User: The target is a PEP-utilizing enzyme from Actinomycetes.

Target sequence: MAGVGVLRGVGASAGRVTGRARIVHEPGRARVEPGEILVVATTDPGWTPLFLTAAALVTETGAIMAHGPTVAREYGMPAVISVPGATRLITDGQVVTVDGAAGTVTTAL

Starting nanobody: QVQLVETGGGLVQPGGSLRLSCTASGFTISDYNMRWVRQAPGKGLEWLSGIKASTGRTTYADSVKGRFTISRDNAKNTLYLQMNSLQPDDTAVYFCAALRVYYDPGYYAGPNPFYWGQGTQVTVSS

In silico complex, binder last:
Amino acid sequence: MAGVGVLRGVGASAGRVTGRARIVHEPGRARVEPGEILVVATTDPGWTPLFLTAAALVTETGAIMAHGPTVAREYGMPAVISVPGATRLITDGQVVTVDGAAGTVTTAL
Amino acid sequence: QVQLVETGGGLVQPGGSLRLSCTASGFTISDYNMRWVRQAPGKGLEWLSGIKASTGRTTYADSVKGRFTISRDNAKNTLYLQMNSLQPDDTAVYFCAALRVYYDPGYYAGPNPFYWGQGTQVTVSS
Repeated sequence: MAGVGVLRGVGASAGRVTGRARIVHEPGRARVEPGEILVVATTDPGWTPLFLTAAALVTETGAIMAHGPTVAREYGMPAVISVPGATRLITDGQVVTVDGAAGTVTTAL
Repeated sequence: QVQLVETGGGLVQPGGSLRLSCTASGFTISDYNMRWVRQAPGKGLEWLSGIKASTGRTTYADSVKGRFTISRDNAKNTLYLQMNSLQPDDTAVYFCAALRVYYDPGYYAGPNPFYWGQGTQVTVSS
């Protein structure tokens, strides 16, 4: 039975980390525990506090030079952007591996 | 036992300098993306500076660029933050943090380590 899925986007900050996914819809109502993978639709400067404890960033939209990916590169945090349906296809709390060079998010079962 | 311990905080007058140290035990800091973060009274966390494990490249927030310098001494397993030209707005608890990131294509296992220190207080006051 296939238990591993691969979601594809664009690699925005190199590196590979594994952690629990944290799906966030509004930055002011959420906390990201240290080492969690932040999964969002898009970002703006109001999301920056959540990046400080996140191990990686996954977004549904965005460009390489957008705010979120730029901050991720500054922090040395892997990032994959433009992952269609990421907030819907990834389950909150799911263990995933983010590969910011390959542009993939792999689910582990 | 894994630990990050910040030292070197204290009371300093405006315009003064302090050097913070962050000593790691239980892991090798050169394998980690290291960063300094602070929290001012009643405020959220603010990223200040980082140094990447793989390249040694340093980065700084605009608010501290030119005044603060991040460095590390791998032989002592210690990260530093040299803070110059301190002002009252720099008053905060200062934390170091460490994130392990893999760059080779090979192996991965459960969640990567992410460690935080307990913080050291810096107070800038006349």

Model: All structures and outcomes here are computed predictions, and none is confirmed by experiment.

User: Numbering each chain sequentially, what do the binder mutations Leu99Ile, Pro105Met, Tyr107His and Asn112Asp do?

Model: They are predicted to be severely damaging. In the parent's CDR3 loop, Leu99 rests on target Ala55, Pro105 grazes target Arg16, Tyr107 hydrogen-bonds to that arginine through its backbone, and Asn112 pairs with the backbone of target Thr18. The candidate has no reliable modelled placement, so contacts cannot identify a culprit.

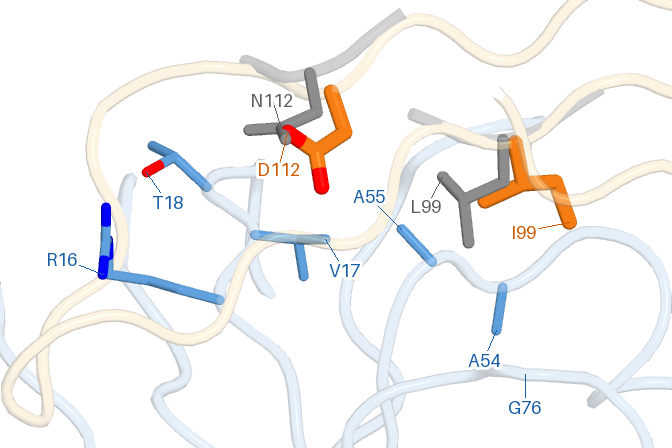
Asn112Asp and Leu99Ile, overlaid on the parent's pose near target Arg16, Val17, Thr18 and Ala55, with old side chains gray, new ones orange and target residues blue. These views use one predicted model apiece and draw its polar contacts as dashes; the text goes by what most predictions agree on, which may be fewer bonds.

User: What about Thr59Gly with Val101Met?

Model: This candidate is far inferior by the score. Glycine gives up Thr59's hydrogen bond to the backbone of target Glu74. Met101 still meets target Gly15, Val17 and Pro78, but the binder shifts, and its Leu45 and Tyr103 leave target Leu52 and Ala14, respectively. Either the missing bond or the longer side chain could be responsible.

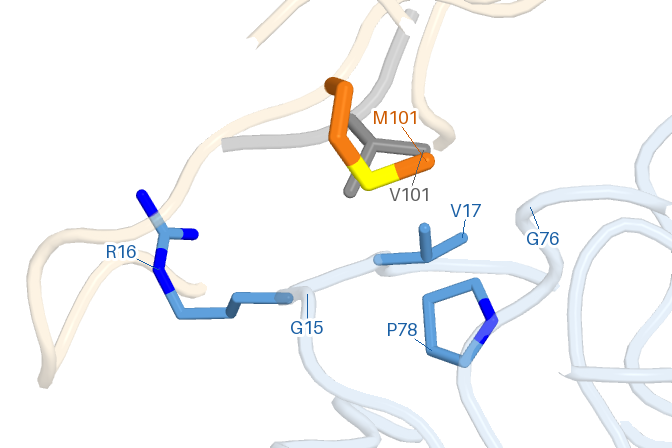
Val101Met beside target Gly15, Val17 and Pro78.

User: And Ala109Pro alone?

Model: It is predicted to be tolerated, with little change. Ala109 has no stable contact, whereas the proline's backbone hydrogen-bonds to target Thr18, and binder Phe114 gains target Ala54. These additions bring no clear benefit, so the parent stays.

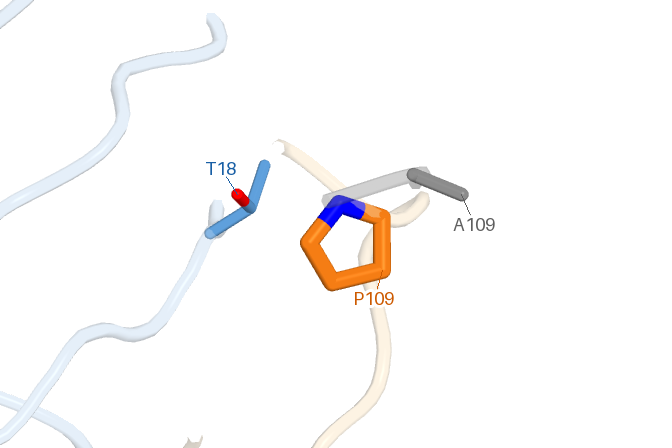
Ala109Pro beside target Thr18.

User: How do Thr59Gln, Gly106Ser, Tyr108Leu and Phe114Asn fare?

Model: They are predicted to destabilize the complex greatly. In the parent, Thr59 bonds to target Glu74, Gly106 brushes target Arg16, Tyr108 lies against target Thr97, and Phe114 covers target Pro34, Gly35 and Thr53. A small polar asparagine may replace that ring poorly, but no dependable pose emerges to check this.

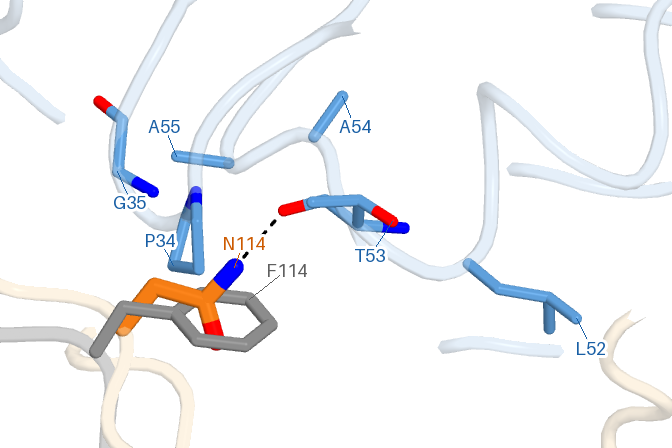
Phe114Asn near target Pro34, Gly35 and Thr53.

User: What happens with Asn33Tyr, Tyr102Arg, Asp104Arg and Tyr107Phe?

Model: The set is predicted to diminish binding sharply. The parent's Asn33 bonds to the backbone of target Gly76, while the other three use their backbones to bond with target Arg16. New arginines might repel that positive residue, though the candidate's placement is too uncertain to tell.

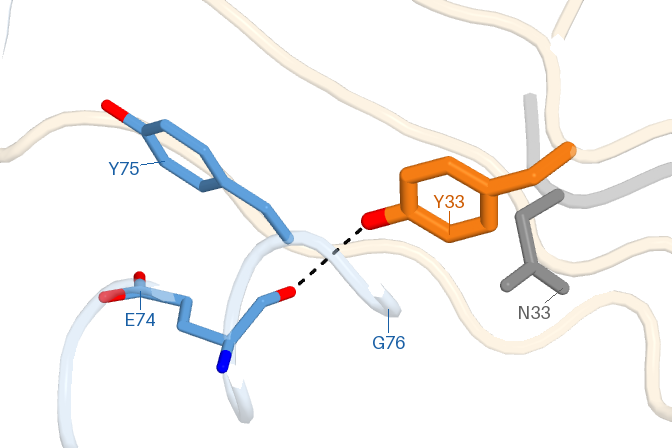
Asn33Tyr near target Glu74, Tyr75 and Gly76.

User: What does Pro111Leu do?

Model: It is predicted to be advantageous, and this candidate becomes the parent. Proline sits against target Gly19; leucine also reaches target Thr18 and Val95. Binder Asn112 adds a hydrogen bond to the backbone of target Arg16, and Phe114 picks up target Ala54. The longer nonpolar side chain probably covers these target strands more fully.

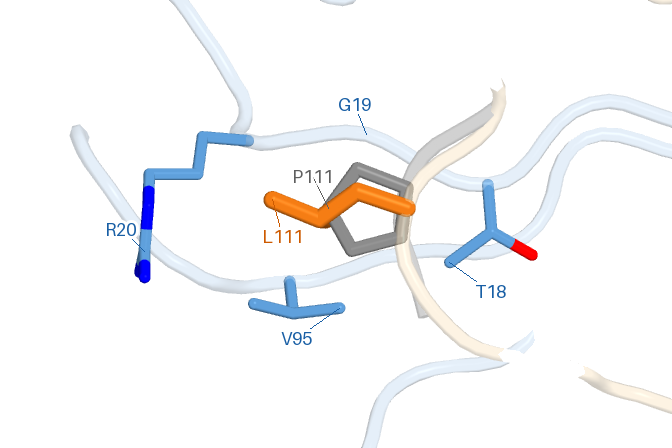
Pro111Leu with target Thr18, Gly19, Arg20 and Val95.

User: How about Val101Ile, Tyr103Met, Pro105Glu and Asn112His?

Model: By the score, this candidate is far inferior. Ile101 loses target Gly15, Met103 adds target Ala14, and position 105 still only skims target Arg16. His112 keeps the backbone pairing with target Thr18 but drops the bond to Arg16. Extra bulk at 101 or 112 may fit poorly, although these modest changes hardly explain so large a decline.

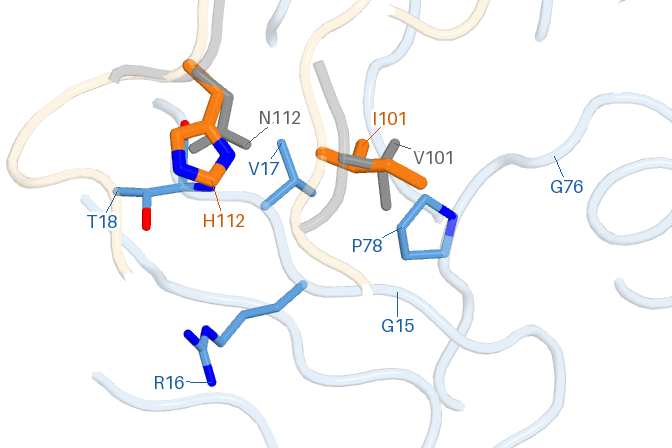
Val101Ile and Asn112His near target Gly15, Val17, Thr18 and Pro78.

User: And Leu99Ile with Asp104Trp?

Model: The pair is predicted to be highly damaging. Ile99 still touches target Ala55, but Trp104 lacks the bond that Asp104's backbone makes to target Arg16, and binder Arg35 loses its bond to target Leu52. Removing a negative charge near the target arginine may hurt, as may branching closer to the backbone at 99.

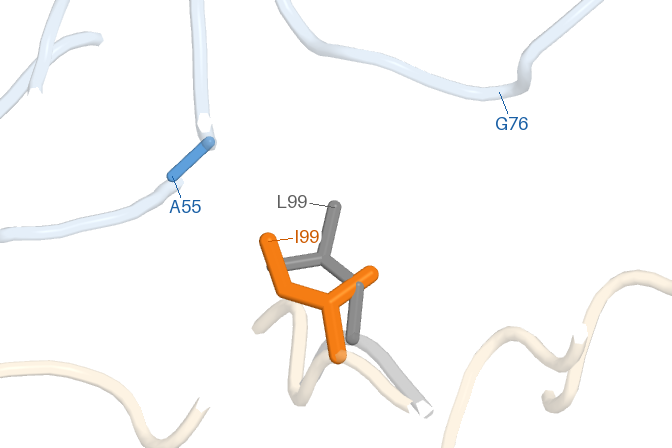
Leu99Ile beside target Ala55 and Gly76.

User: What follows from Asn112Thr and Phe114Val?

Model: They are predicted to destabilize the complex strongly. Thr112 holds on to target Val17 and Thr18 but not Arg16. Val114 retains target Pro34 and Gly35 while losing Thr53 and Ala54, and binder Trp47 parts from target Glu74. Valine may be too short to span the ring's patch.

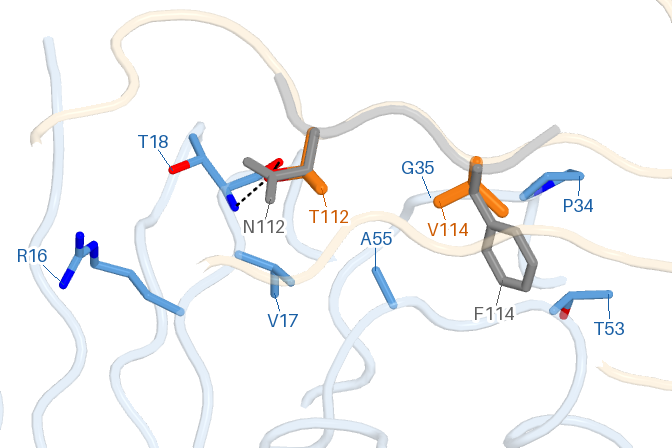
Phe114Val and Asn112Thr near target Val17, Thr18, Pro34, Gly35 and Thr53.

User: What about Thr55Asp?

Model: It is predicted to be neutral and is not carried forward. Neither residue at this CDR2 position engages the target consistently, which probably explains why the charge matters little.

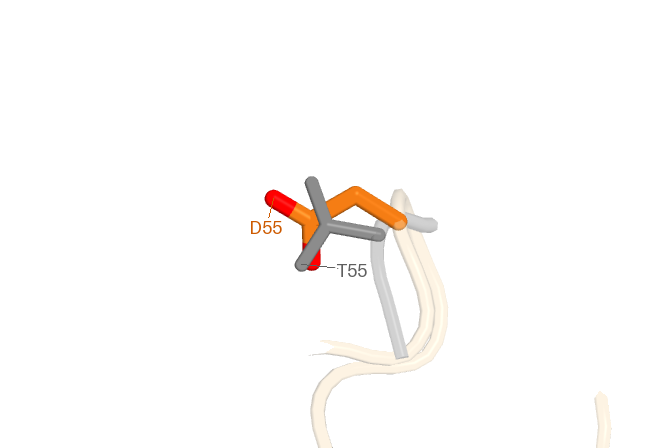
Thr55Asp, with no target residue close enough to draw.

User: How does Thr59His with Asn112Thr compare?

Model: It is superior by the score and becomes the parent. His59 leans on target Glu74 instead of hydrogen-bonding to it. Thr112 again keeps target Val17 and Thr18 while releasing Arg16, and binder Leu111 slips off Thr18. The contacts do not explain the gain, but Thr112's presence here suggests that Phe114Val is the main liability in the earlier pair.

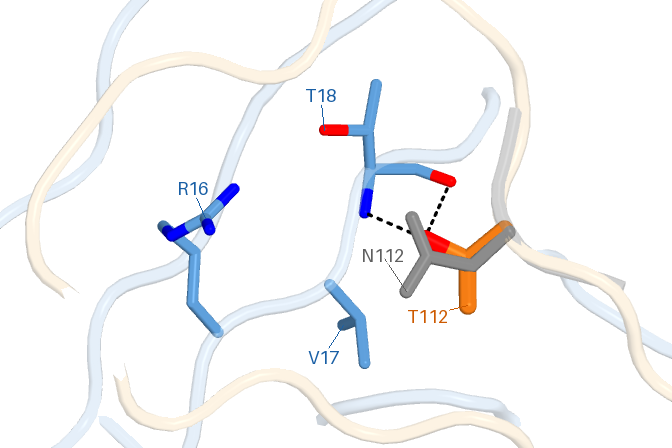
Asn112Thr beside target Arg16, Val17 and Thr18.

User: And Leu111Trp with Phe114Asn?

Model: These are predicted to diminish binding greatly. The parent's Leu111 meets target Gly19 and Val95, and Phe114 spans target Pro34, Gly35, Thr53 and Ala54. The candidate cannot be placed reliably, so crowding by tryptophan and loss of the ring at 114 both remain possible causes.

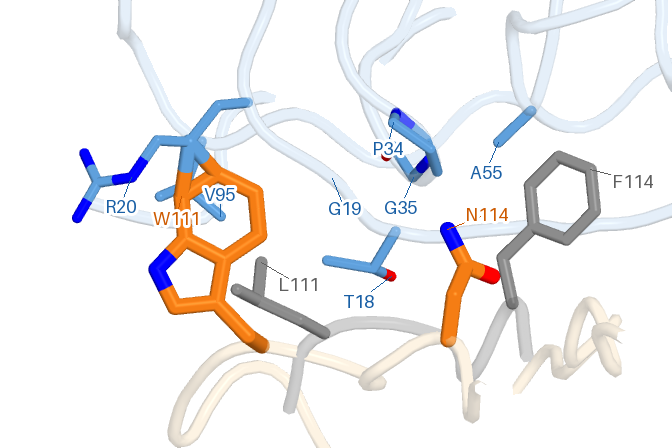
Phe114Asn and Leu111Trp near target Gly19, Pro34, Gly35 and Val95.

User: What do His59Leu and Phe114Gln do?

Model: They are predicted to be very damaging. Leu59 touches target Tyr75 as well as Glu74, while Gln114 hydrogen-bonds to target Gly35 but abandons the rest of the ring's patch. The binder moves, forming new hydrogen bonds through Met34 and Arg35, yet its Arg35 and Trp47 lose target Tyr75 and its Lys52 loses target Arg73. The new polar contacts apparently cannot compensate.

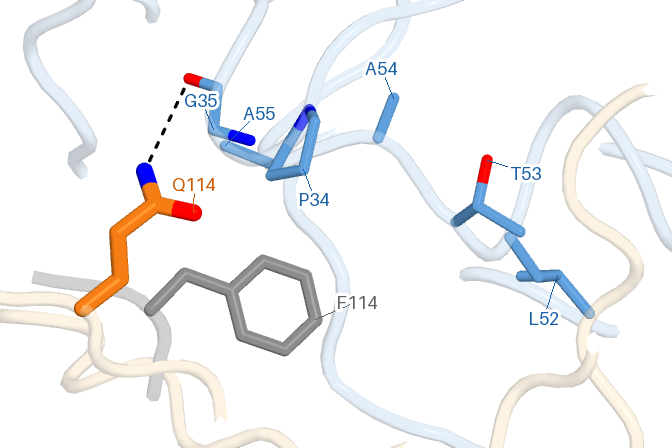
Phe114Gln near target Pro34, Gly35, Thr53 and Ala54.

User: What about His59Asn, Tyr107Trp, Tyr108Ala and Phe114Leu?

Model: The score marks this candidate as far inferior. The parent's His59 rests on target Glu74, both tyrosines lightly touch target Arg16, and Phe114 covers the patch around target Pro34. Even nonpolar leucine may be a poor substitute for a flat ring, but four mutations and no trustworthy pose leave that unsettled.

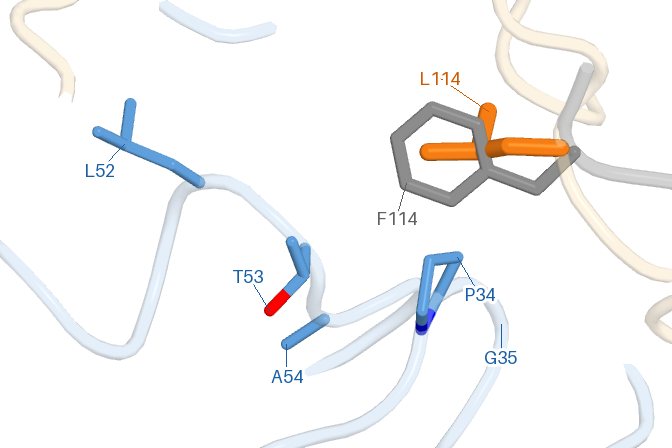
Phe114Leu, overlaid on the parent's pose near target Pro34, Gly35, Thr53 and Ala54.

User: How do Arg57Ser, His59Thr, Ala109Pro and Thr112Ser fare?

Model: Together they are predicted to boost binding, and all are carried forward. Thr59 restores the hydrogen bond to the backbone of target Glu74, Ser112 preserves threonine's contacts with target Val17 and Thr18, and binder Leu111 regains Thr18. Positions 57 and 109 make no lasting contact before or after. Proline might stiffen the loop, but no mutation can take sole credit.

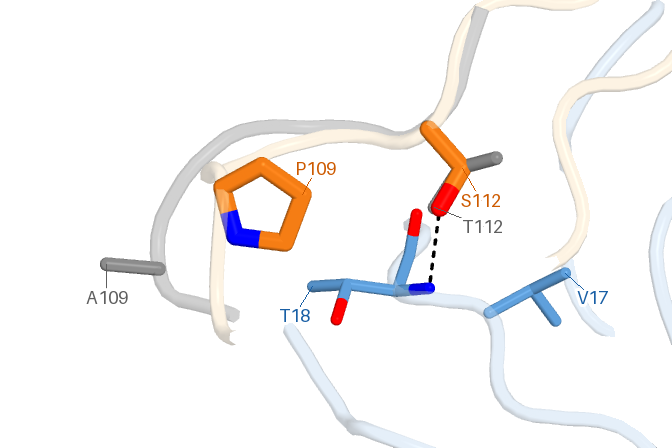
Thr112Ser and Ala109Pro near target Val17 and Thr18.

User: And Asp104Thr, Tyr107Asp, Gly110Tyr and Ser112Gln?

Model: They are predicted to destabilize the complex severely. Thr104 keeps the backbone bond to target Arg16, while Asp107 loses a faint contact with it. Tyr110 reaches target Val95, where glycine only grazes target Thr18, and Gln112 adds packing and a hydrogen bond at Thr18. These contacts do not account for the decline; replacing flexible glycine might strain the loop.

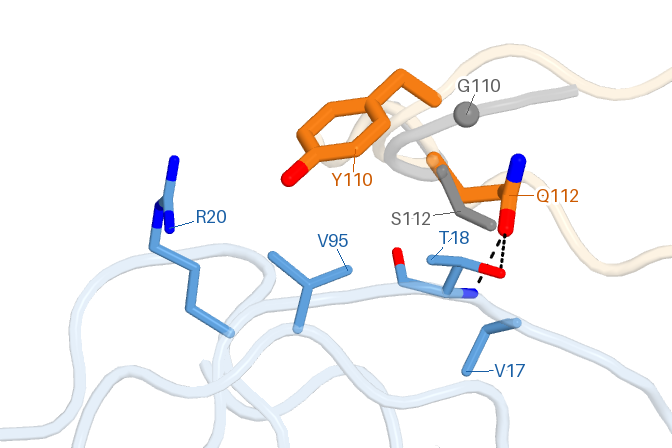
Ser112Gln and Gly110Tyr near target Val17, Thr18, Arg20 and Val95.

User: Which design comes out best?

Model: The one carrying Arg57Ser, Ala109Pro, Pro111Leu and Asn112Ser relative to the start. It is far superior to the start by the score, and its interface is predicted with confidence.

Final sequence: QVQLVETGGGLVQPGGSLRLSCTASGFTISDYNMRWVRQAPGKGLEWLSGIKASTGSTTYADSVKGRFTISRDNAKNTLYLQMNSLQPDDTAVYFCAALRVYYDPGYYPGLSPFYWGQGTQVTVSS

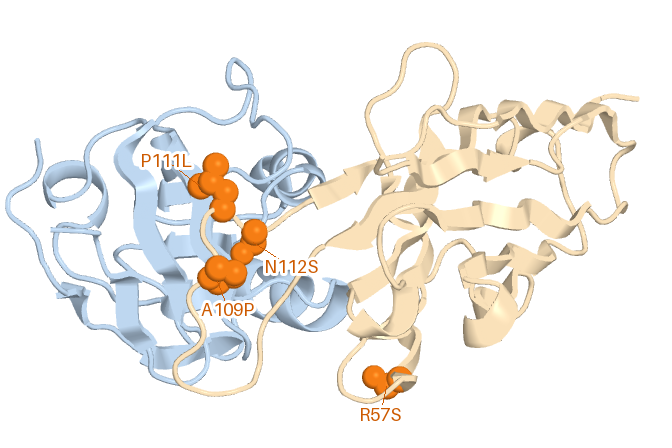
The whole final complex, with the target pale blue, the binder pale orange and side chains that differ from the start as orange spheres.

User: What does this target want from a binder?

Model: The predictions favor a CDR3 that pairs its backbone with target Arg16 and Thr18 through Tyr102 and a compact polar residue at 112, such as serine or threonine. Nonpolar side chains surround that pairing: Leu99 on target Ala55, Val101 on target Val17 and Pro78, and Phe114 across target Pro34, Gly35, Thr53 and Ala54. Leucine at 111, reaching target Val95, is the only gain traced to a single mutation.

Elsewhere, binder Asn33, Arg35, Lys52 and Thr59 hydrogen-bond to the target backbone from Arg73 to Gly76, though histidine also serves at 59. Framework Trp47 and Trp116 supply aromatic packing around target Leu52 and Thr53.

The predictions argue against replacing Phe114, putting isoleucine at 99, enlarging 101 or 112, or removing Asp104, although each warning rests on combined mutations. Extra contacts alone are no assurance of stronger predicted binding.